Side-chain requirements at a modelled nanobody interface with a BrnT family toxin

A helical phenylalanine is the landmark of the site considered here, on a bacterial toxin of the BrnT family. Near it lie nonpolar strand and loop residues, interspersed with acidic ones. The binder is a nanobody of 118 residues, numbered sequentially like the target rather than by an antibody scheme. All structures and effects described here come from computation, and none has been measured by experiment.

Target sequence, possibly one domain of the protein: MEFEWDPARSETTYQTRGFDFAYASRIFDTALVVAEDTRADHGEIRMKAIGQIGSDVLVVIYTLRGDAIRIIPARRANKKERAQWLSRA

Starting nanobody: QVQLQESGGGLVQAGGSLRLSCAGSGRTDNLLLMAWFRQAPGKEREFVSSIFLSLGPTVYRDSVKGRFTIARDNAANAVYLQMNSLKPEDTAVYYCAATRRGSGRFYWGQGTQVTVSS

Predicted starting complex, target first:
Amino acid sequence: MEFEWDPARSETTYQTRGFDFAYASRIFDTALVVAEDTRADHGEIRMKAIGQIGSDVLVVIYTLRGDAIRIIPARRANKKERAQWLSRA
Amino acid sequence: QVQLQESGGGLVQAGGSLRLSCAGSGRTDNLLLMAWFRQAPGKEREFVSSIFLSLGPTVYRDSVKGRFTIARDNAANAVYLQMNSLKPEDTAVYYCAATRRGSGRFYWGQGTQVTVSS
Repeated sequence: MEFEWDPARSETTYQTRGFDFAYASRIFDTALVVAEDTRADHGEIRMKAIGQIGSDVLVVIYTLRGDAIRIIPARRANKKERAQWLSRA
Repeated sequence: QVQLQESGGGLVQAGGSLRLSCAGSGRTDNLLLMAWFRQAPGKEREFVSSIFLSLGPTVYRDSVKGRFTIARDNAANAVYLQMNSLKPEDTAVYYCAATRRGSGRFYWGQGTQVTVSS
């Protein structure tokens, strides 16, 4: 595995949402919509990637820090985000 | 397996412009993301800009928005960083980085020095 993440957060995501960060990282192999995450800290730029795996439209928040793409959280897109993603494809 | 080579660095006066290029060679058929980072003396390496090569979404560090532009060469294995309105705080070694599809790991270039004098 060559992405970075907090293993405890990935496991929590698996237990609560039914997928882990390894699964979510597959959106980077698909067509993506990317935007800056407006909740980012002043000194750290976080990015929001939206992509689709099968019927799942997922949102991954990530940074480009260190030697890899670092996944911070991952979740399913909400209704607004799913509509936005579909209208932009 | 991917080799990256930066060029275009140099010395420029504040307010001036430089264009950095990053050319990829080797196994470049599956590149996903290319990015520019920079490292000033005594500081950690920091993100500057990135571009996803398939559809072209770009991201910029806030301090360079409106001044720097990342763009893809149509050859699909090279990117540029056009740097305008340069400031002394932009002085750094600039590094090109890339990831391949299916991997989040960066391949790095050797860096090119940019020096902005006041």

In the starting model, the landmark, target F28, is met by binder L32 from CDR1 and binder F52 from CDR2. CDR3 runs alongside target E2, D29 and the loop residues from G66 to I69. The framework also takes part, with binder F37 and F47 against target L64, and binder K65 paired with target E36. Each trial makes one substitution in the running best, which is initially this starting design.

Introduced into the running best, G104H produces a large predicted loss in binding to the target. Binder G104, in CDR3, forms a main-chain hydrogen bond with the backbone of target I69, whereas the histidine variant cannot be placed reliably on the toxin. Backbone pairing requires close approach, which the added side chain may obstruct.

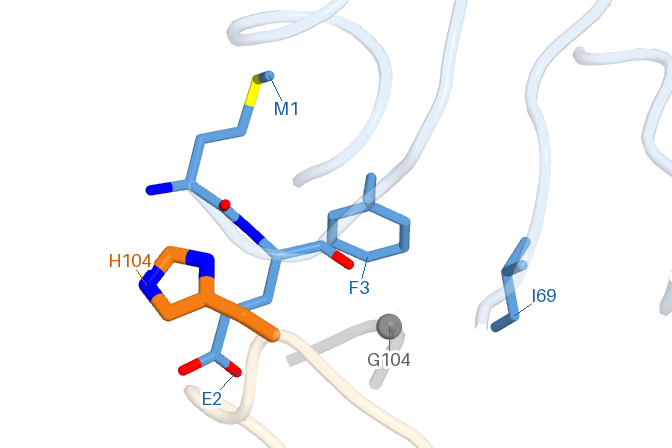
G104H laid onto the earlier design's pose near target E2, F3 and I69, with the old side chain gray, the new one orange and target residues blue. Here and below, any dashes link polar atoms that lie close in one sampled model; the discussion ignores those that don't recur across predictions.

For the G104D variant, we would expect binding to be much weaker than the running best's. The link to target I69 again gives way to an uncertain binding mode. Target E2 could repel an aspartate, but since histidine fares as poorly, crowding or the loss of glycine's backbone freedom is the simpler inference.

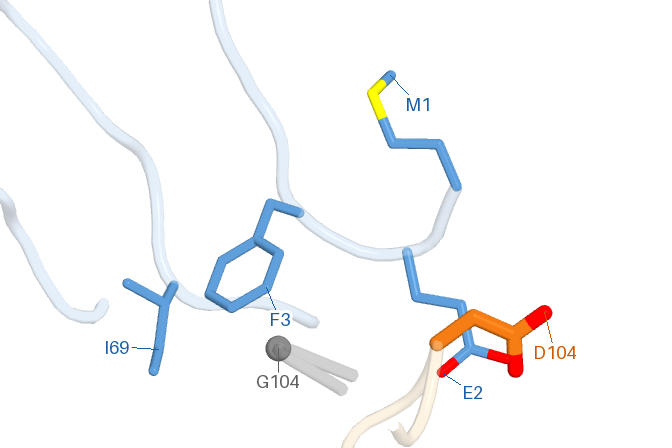
G104D laid onto the earlier design's pose, with target M1, E2, F3 and I69.

In the third trial, F106Y is predicted to be a worse binder than the running best. Binder F106, also in CDR3, lies against target L64, G66, D67 and A68, and its backbone bonds to that of D67. With tyrosine, the model settles on no dependable arrangement. Only a hydroxyl has been added, which suggests that the ring's niche has little spare room or no suitable polar partner.

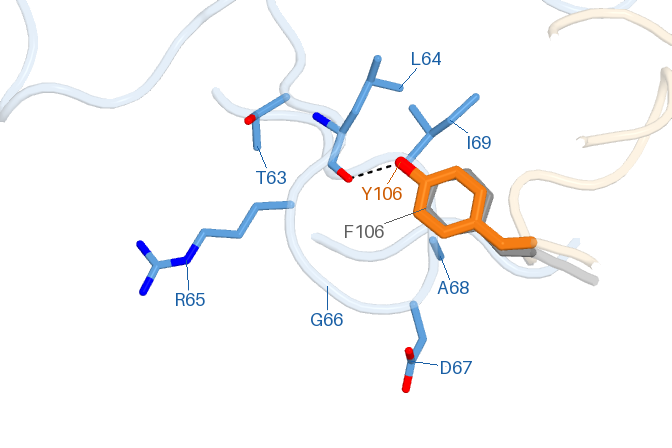
F106Y beside the target segment from T63 to I69.

With F52M present, the binder's predicted hold on the target stays about the same. In CDR2, the phenylalanine reaches target F28, L32, V34 and Y62, while methionine retains only V34. The contacts do not explain why this reduction costs so little, although a flexible nonpolar chain may cover the patch adequately. The running best keeps F52.

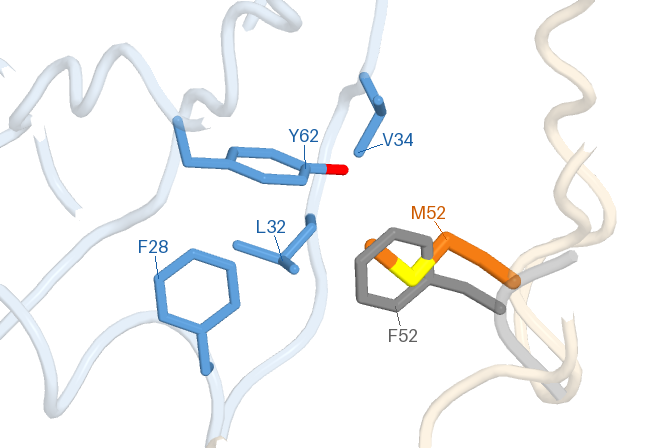
F52M with target F28, L32, V34 and Y62.

Introducing L55I produces no net change in computed binding. The leucine at this CDR2 position touches target A31, and the isoleucine touches the adjacent target L32 instead. One small hydrophobic contact seems to be traded for an equivalent one, and L55 is retained.

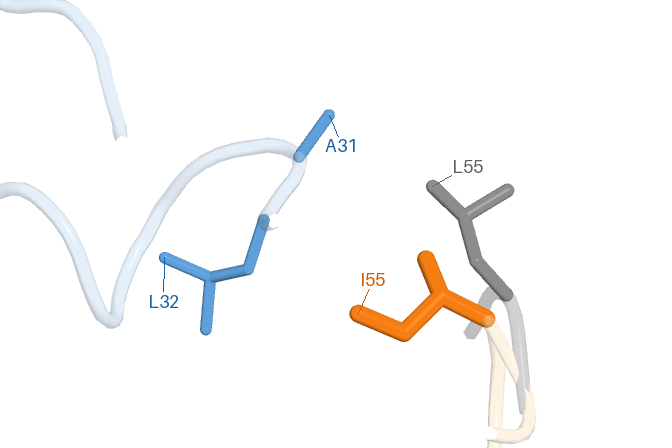
L55I next to target A31 and L32.

For the P57D variant, we would expect stronger binding than the running best's. Binder P57, in CDR2, simply rests against target V34. Aspartate preserves that contact while adding a hydrogen bond to the V34 backbone and a salt bridge with target R88. Elsewhere, binder G102 gains a main-chain bond with target F28. The improvement probably arises because a short carboxylate can use both a strand backbone and a nearby positive charge, which proline's ring cannot do. P57D is carried forward into the running best.

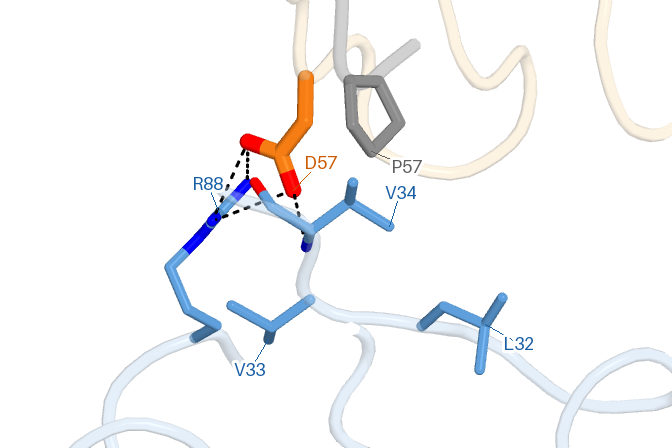
P57D with target L32, V33, V34 and R88.

Against this toxin, the L32N variant is modelled as a far worse binder than the running best. Binder L32, in CDR1, leans on the ring of target F28, and with asparagine in its place no credible complex emerges. The two side chains are similar in size, so the likely cause is a polar amide set against a surface that offers it little hydrogen bonding.

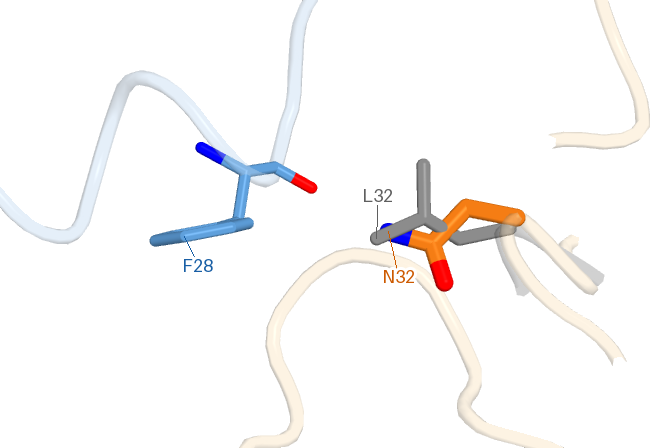
L32N laid onto the earlier design's pose beside target F28.

Once F106W is present, the binder's hold is expected to loosen sharply. The phenylalanine's fit against target L64 and G66 to A68, with its backbone bond to D67, has no trustworthy counterpart in the variant. Tryptophan and tyrosine both enlarge the ring and add a polar group, so either property could be responsible, although the greater loss with the larger residue is consistent with limited space.

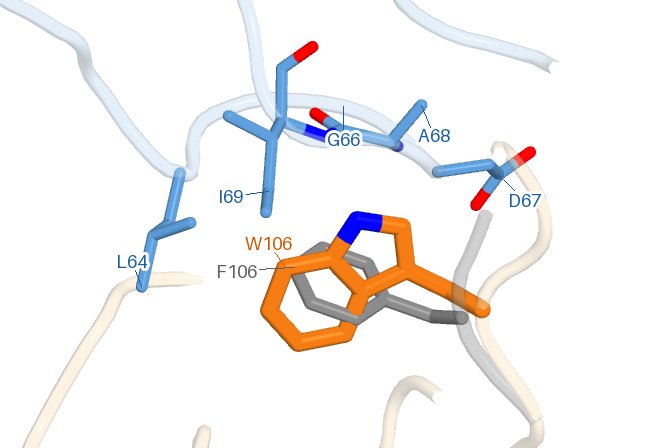
F106W laid onto the earlier design's pose, with target L64 and G66 to I69.

Placed in the running best, F52H produces a large drop in predicted binding. Binder F52 at this stage contacts target L32, V34 and Y62, whereas the histidine variant's position on the toxin is unresolved. Histidine keeps an aromatic ring but is polar, and the tolerated methionine is nonpolar without a ring. Hydrophobicity therefore appears to matter more here than aromaticity.

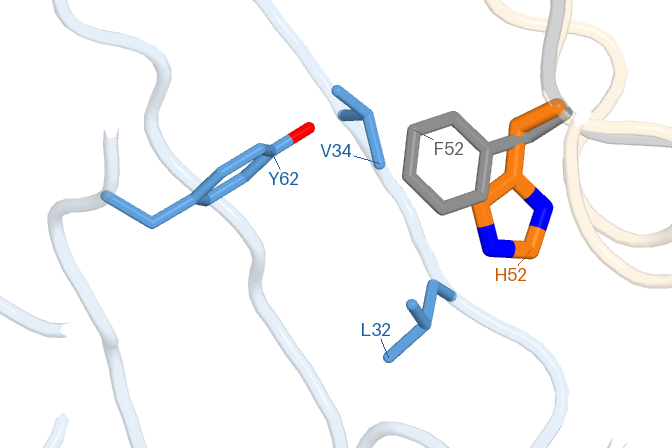
F52H laid onto the earlier design's pose, with target L32, V34 and Y62.

For G104S, we would expect binding to fall far below that of the running best. Where glycine pairs with the backbone of target I69, serine leaves the docking in doubt. Because serine is small and uncharged, neither great bulk nor charge is needed for the loss. The loop may require a conformation, or a closeness to the target, that only glycine allows.

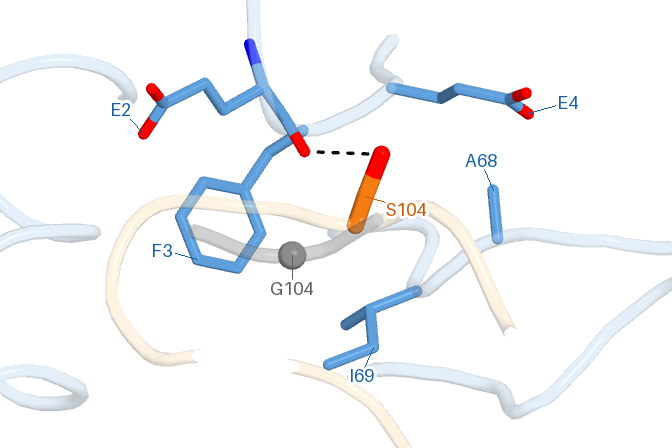
G104S with target E2, F3, E4, A68 and I69.

The S54I variant is predicted to be a better binder than the running best. Serine at this CDR2 position only grazes target A31 and L32, while isoleucine makes a definite contact with A31. The longer, nonpolar side chain plausibly buries surface that serine leaves open. The gain comes even though the main-chain bond between binder G102 and target F28 disappears. S54I is carried forward, so the running best now contains S54I/P57D.

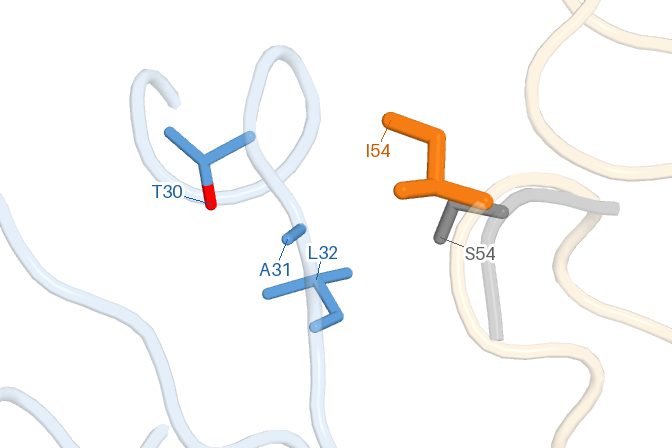
S54I near target T30, A31 and L32.

With N30D in place, the modelled hold on the target remains essentially unchanged. Neither asparagine nor aspartate at this CDR1 position makes a persistent contact with the toxin, which probably accounts for the indifference to charge. The bond from binder G102 to target F28 returns without evident benefit, suggesting that it contributes little. N30D is not adopted.

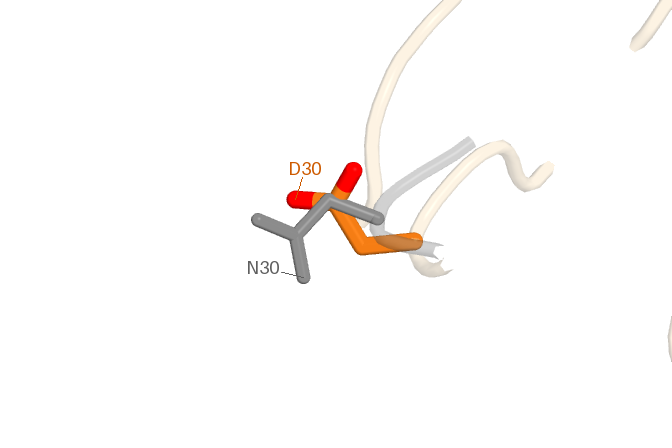
N30D, with no target residue close enough to be drawn.

Introduced into the running best, G104Y causes a large computed loss in binding. The glycine's bond to the target I69 backbone is replaced by no well-defined interface. An aromatic ring might in principle cover nearby target F3 or I69, but the result suggests that it cannot be accommodated while the two main chains stay paired.

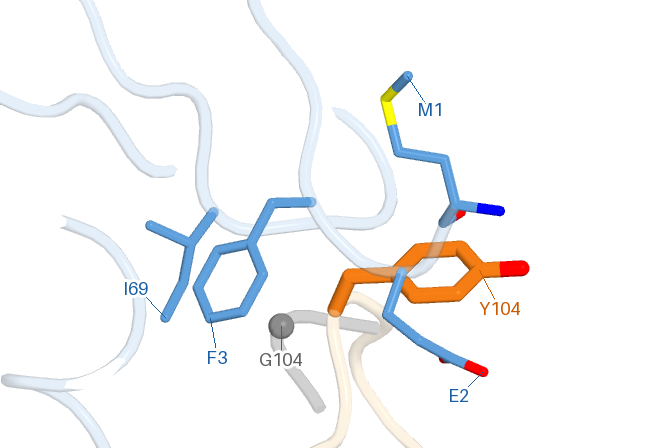
G104Y laid onto the earlier design's pose, with target M1, E2, F3 and I69.

For the D57I variant, the expectation is much weaker binding than the running best's. Binder D57 touches target V34, bonds to its backbone and pairs with target R88, and without it the model finds no convincing placement. An isoleucine side chain could lie against a valine but can form neither polar interaction. Nonpolar contact thus seems an inadequate replacement here, although the same residue helps at nearby binder position 54.

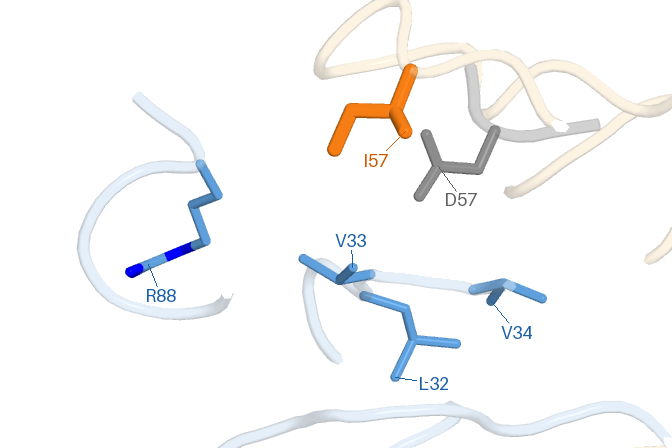
D57I with target L32, V33, V34 and R88.

Toward this target, G102V is predicted to be a far poorer binder than the running best. Binder G102, in CDR3, hydrogen-bonds through its backbone to target D29, and the valine variant has no reliable bound arrangement. Valine restricts the backbone as well as adding a side chain, and either change could keep the loop from approaching D29.

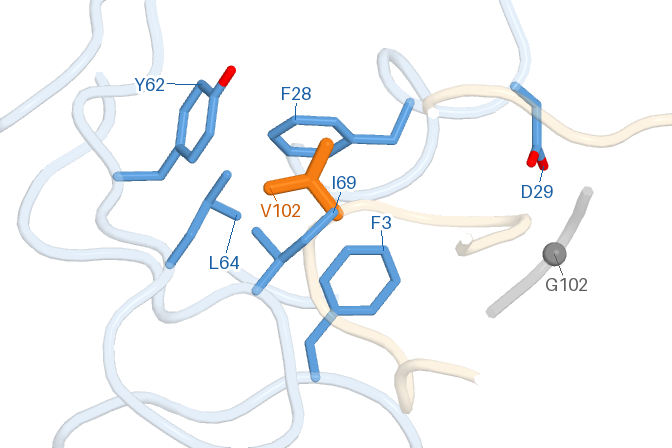
G102V laid onto the earlier design's pose, with target F3, F28, D29, Y62, L64 and I69.

When G102S is present, the binder's predicted grip loosens greatly. The complex in which glycine bonds to target D29 is no longer recovered with any assurance, even though a serine hydroxyl could itself bond to an aspartate. Since a small polar residue and a branched nonpolar one both fare badly, the requirement is probably for glycine's flexibility or minimal size.

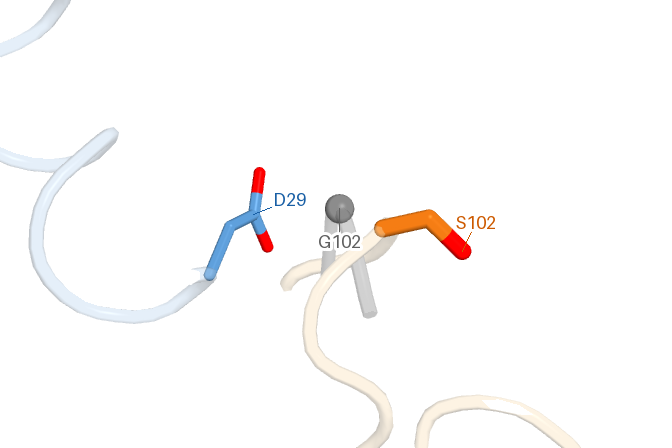
G102S laid onto the earlier design's pose beside target D29.

Introducing D57N produces a large loss in predicted binding. Asparagine sits against target V33 and V34, but the aspartate's hydrogen bond to the V34 backbone and its salt bridge to target R88 are both absent. The two residues have nearly the same shape, so this comparison points to the charged carboxylate as the important feature. That reading also fits the weaker predictions for proline and isoleucine.

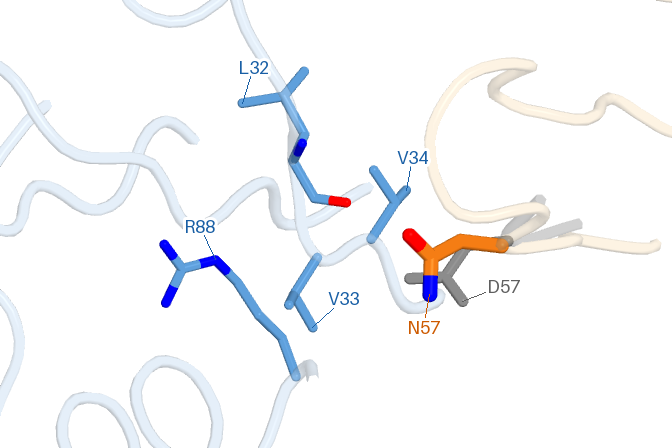
D57N with target L32, V33, V34 and R88.

For G104W, we would expect binding to be far weaker than the running best's. The backbone pairing of binder G104 with target I69 again yields to an indeterminate complex. Small, acidic and aromatic replacements all incur large losses, which implies that the difficulty lies in having a side chain here at all.

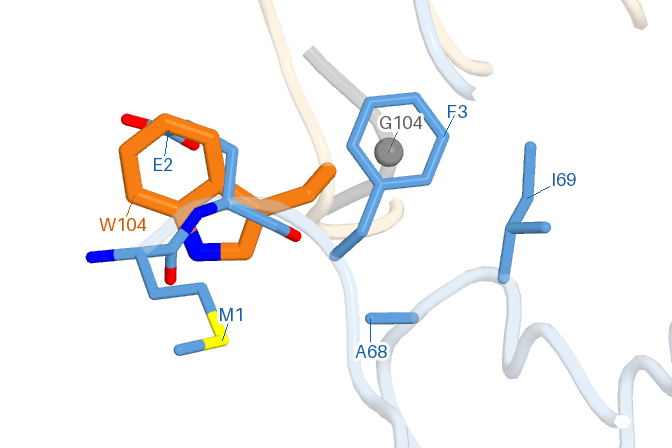
G104W laid onto the earlier design's pose, with target M1, E2, F3, A68 and I69.

The V59H variant is modelled as a much worse binder than the running best. Binder V59, in CDR2, nestles against target A35, E36 and M47. Histidine still meets E36 and M47, but touches V34 in place of A35 and forms no salt bridge with the glutamate. A larger, polar ring may sit poorly in a space suited to valine, though this modest change in contacts does not fully explain the size of the loss.

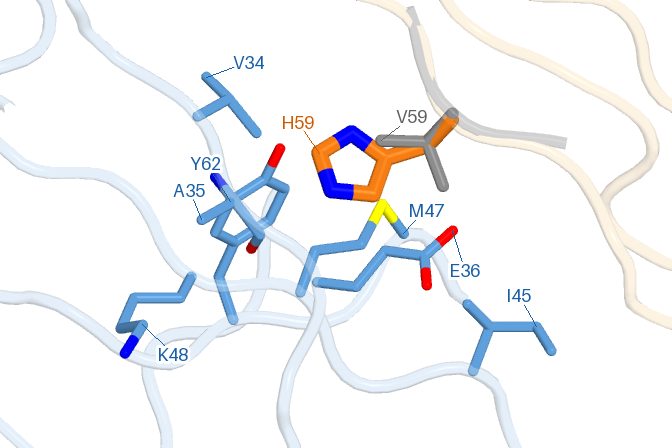
V59H with target V34, A35, E36, I45, M47, K48 and Y62.

The best design overall is S54I/P57D, with both substitutions in CDR2. It is predicted to bind far better than the starting nanobody, although its modelled interface is only moderately certain.

Final nanobody: QVQLQESGGGLVQAGGSLRLSCAGSGRTDNLLLMAWFRQAPGKEREFVSSIFLILGDTVYRDSVKGRFTIARDNAANAVYLQMNSLKPEDTAVYYCAATRRGSGRFYWGQGTQVTVSS

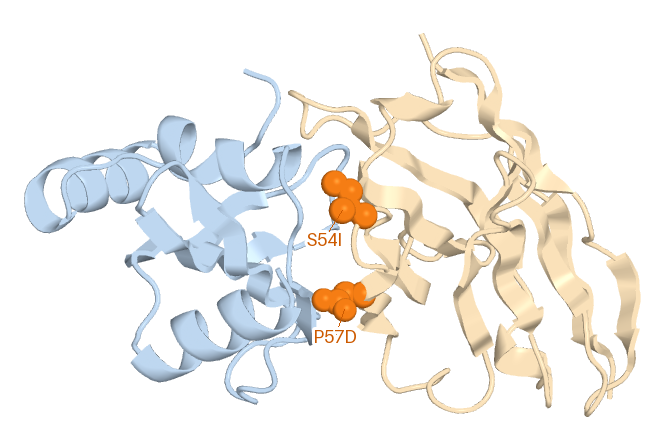
The whole final complex, with the target pale blue, the binder pale orange and the side chains that differ from the start as orange spheres.

Taken together, the predictions favor a binder that covers the target's nonpolar surface and anchors beside it with a well-placed charge. That anchor is an aspartate at binder position 57, engaging target R88 and the V34 backbone. Around it, the models prefer isoleucine over serine at binder position 54, against target A31, and a compact valine at 59, against target A35 and M47. They accept leucine or isoleucine at binder position 55 and phenylalanine or methionine at 52. Polar replacements at binder positions 32, 52 and 59 are disfavored, as is removal of the charge at 57, whereas position 30 accepts either asparagine or aspartate.

In CDR3, the predictions favor leaving the backbone free to approach the target, with glycine at binder position 102 for target D29 and at 104 for target I69. Even serine is best avoided at both. Binder position 106 is best served by phenylalanine, rather than a larger or more polar ring, against the target loop from L64 to A68. The final model also places binder F37 and F47 against target L64, and pairs binder R45, K65 and R105 with target D67, E36 and E4, respectively. These positions are not varied in the trials, so their individual contributions remain unknown.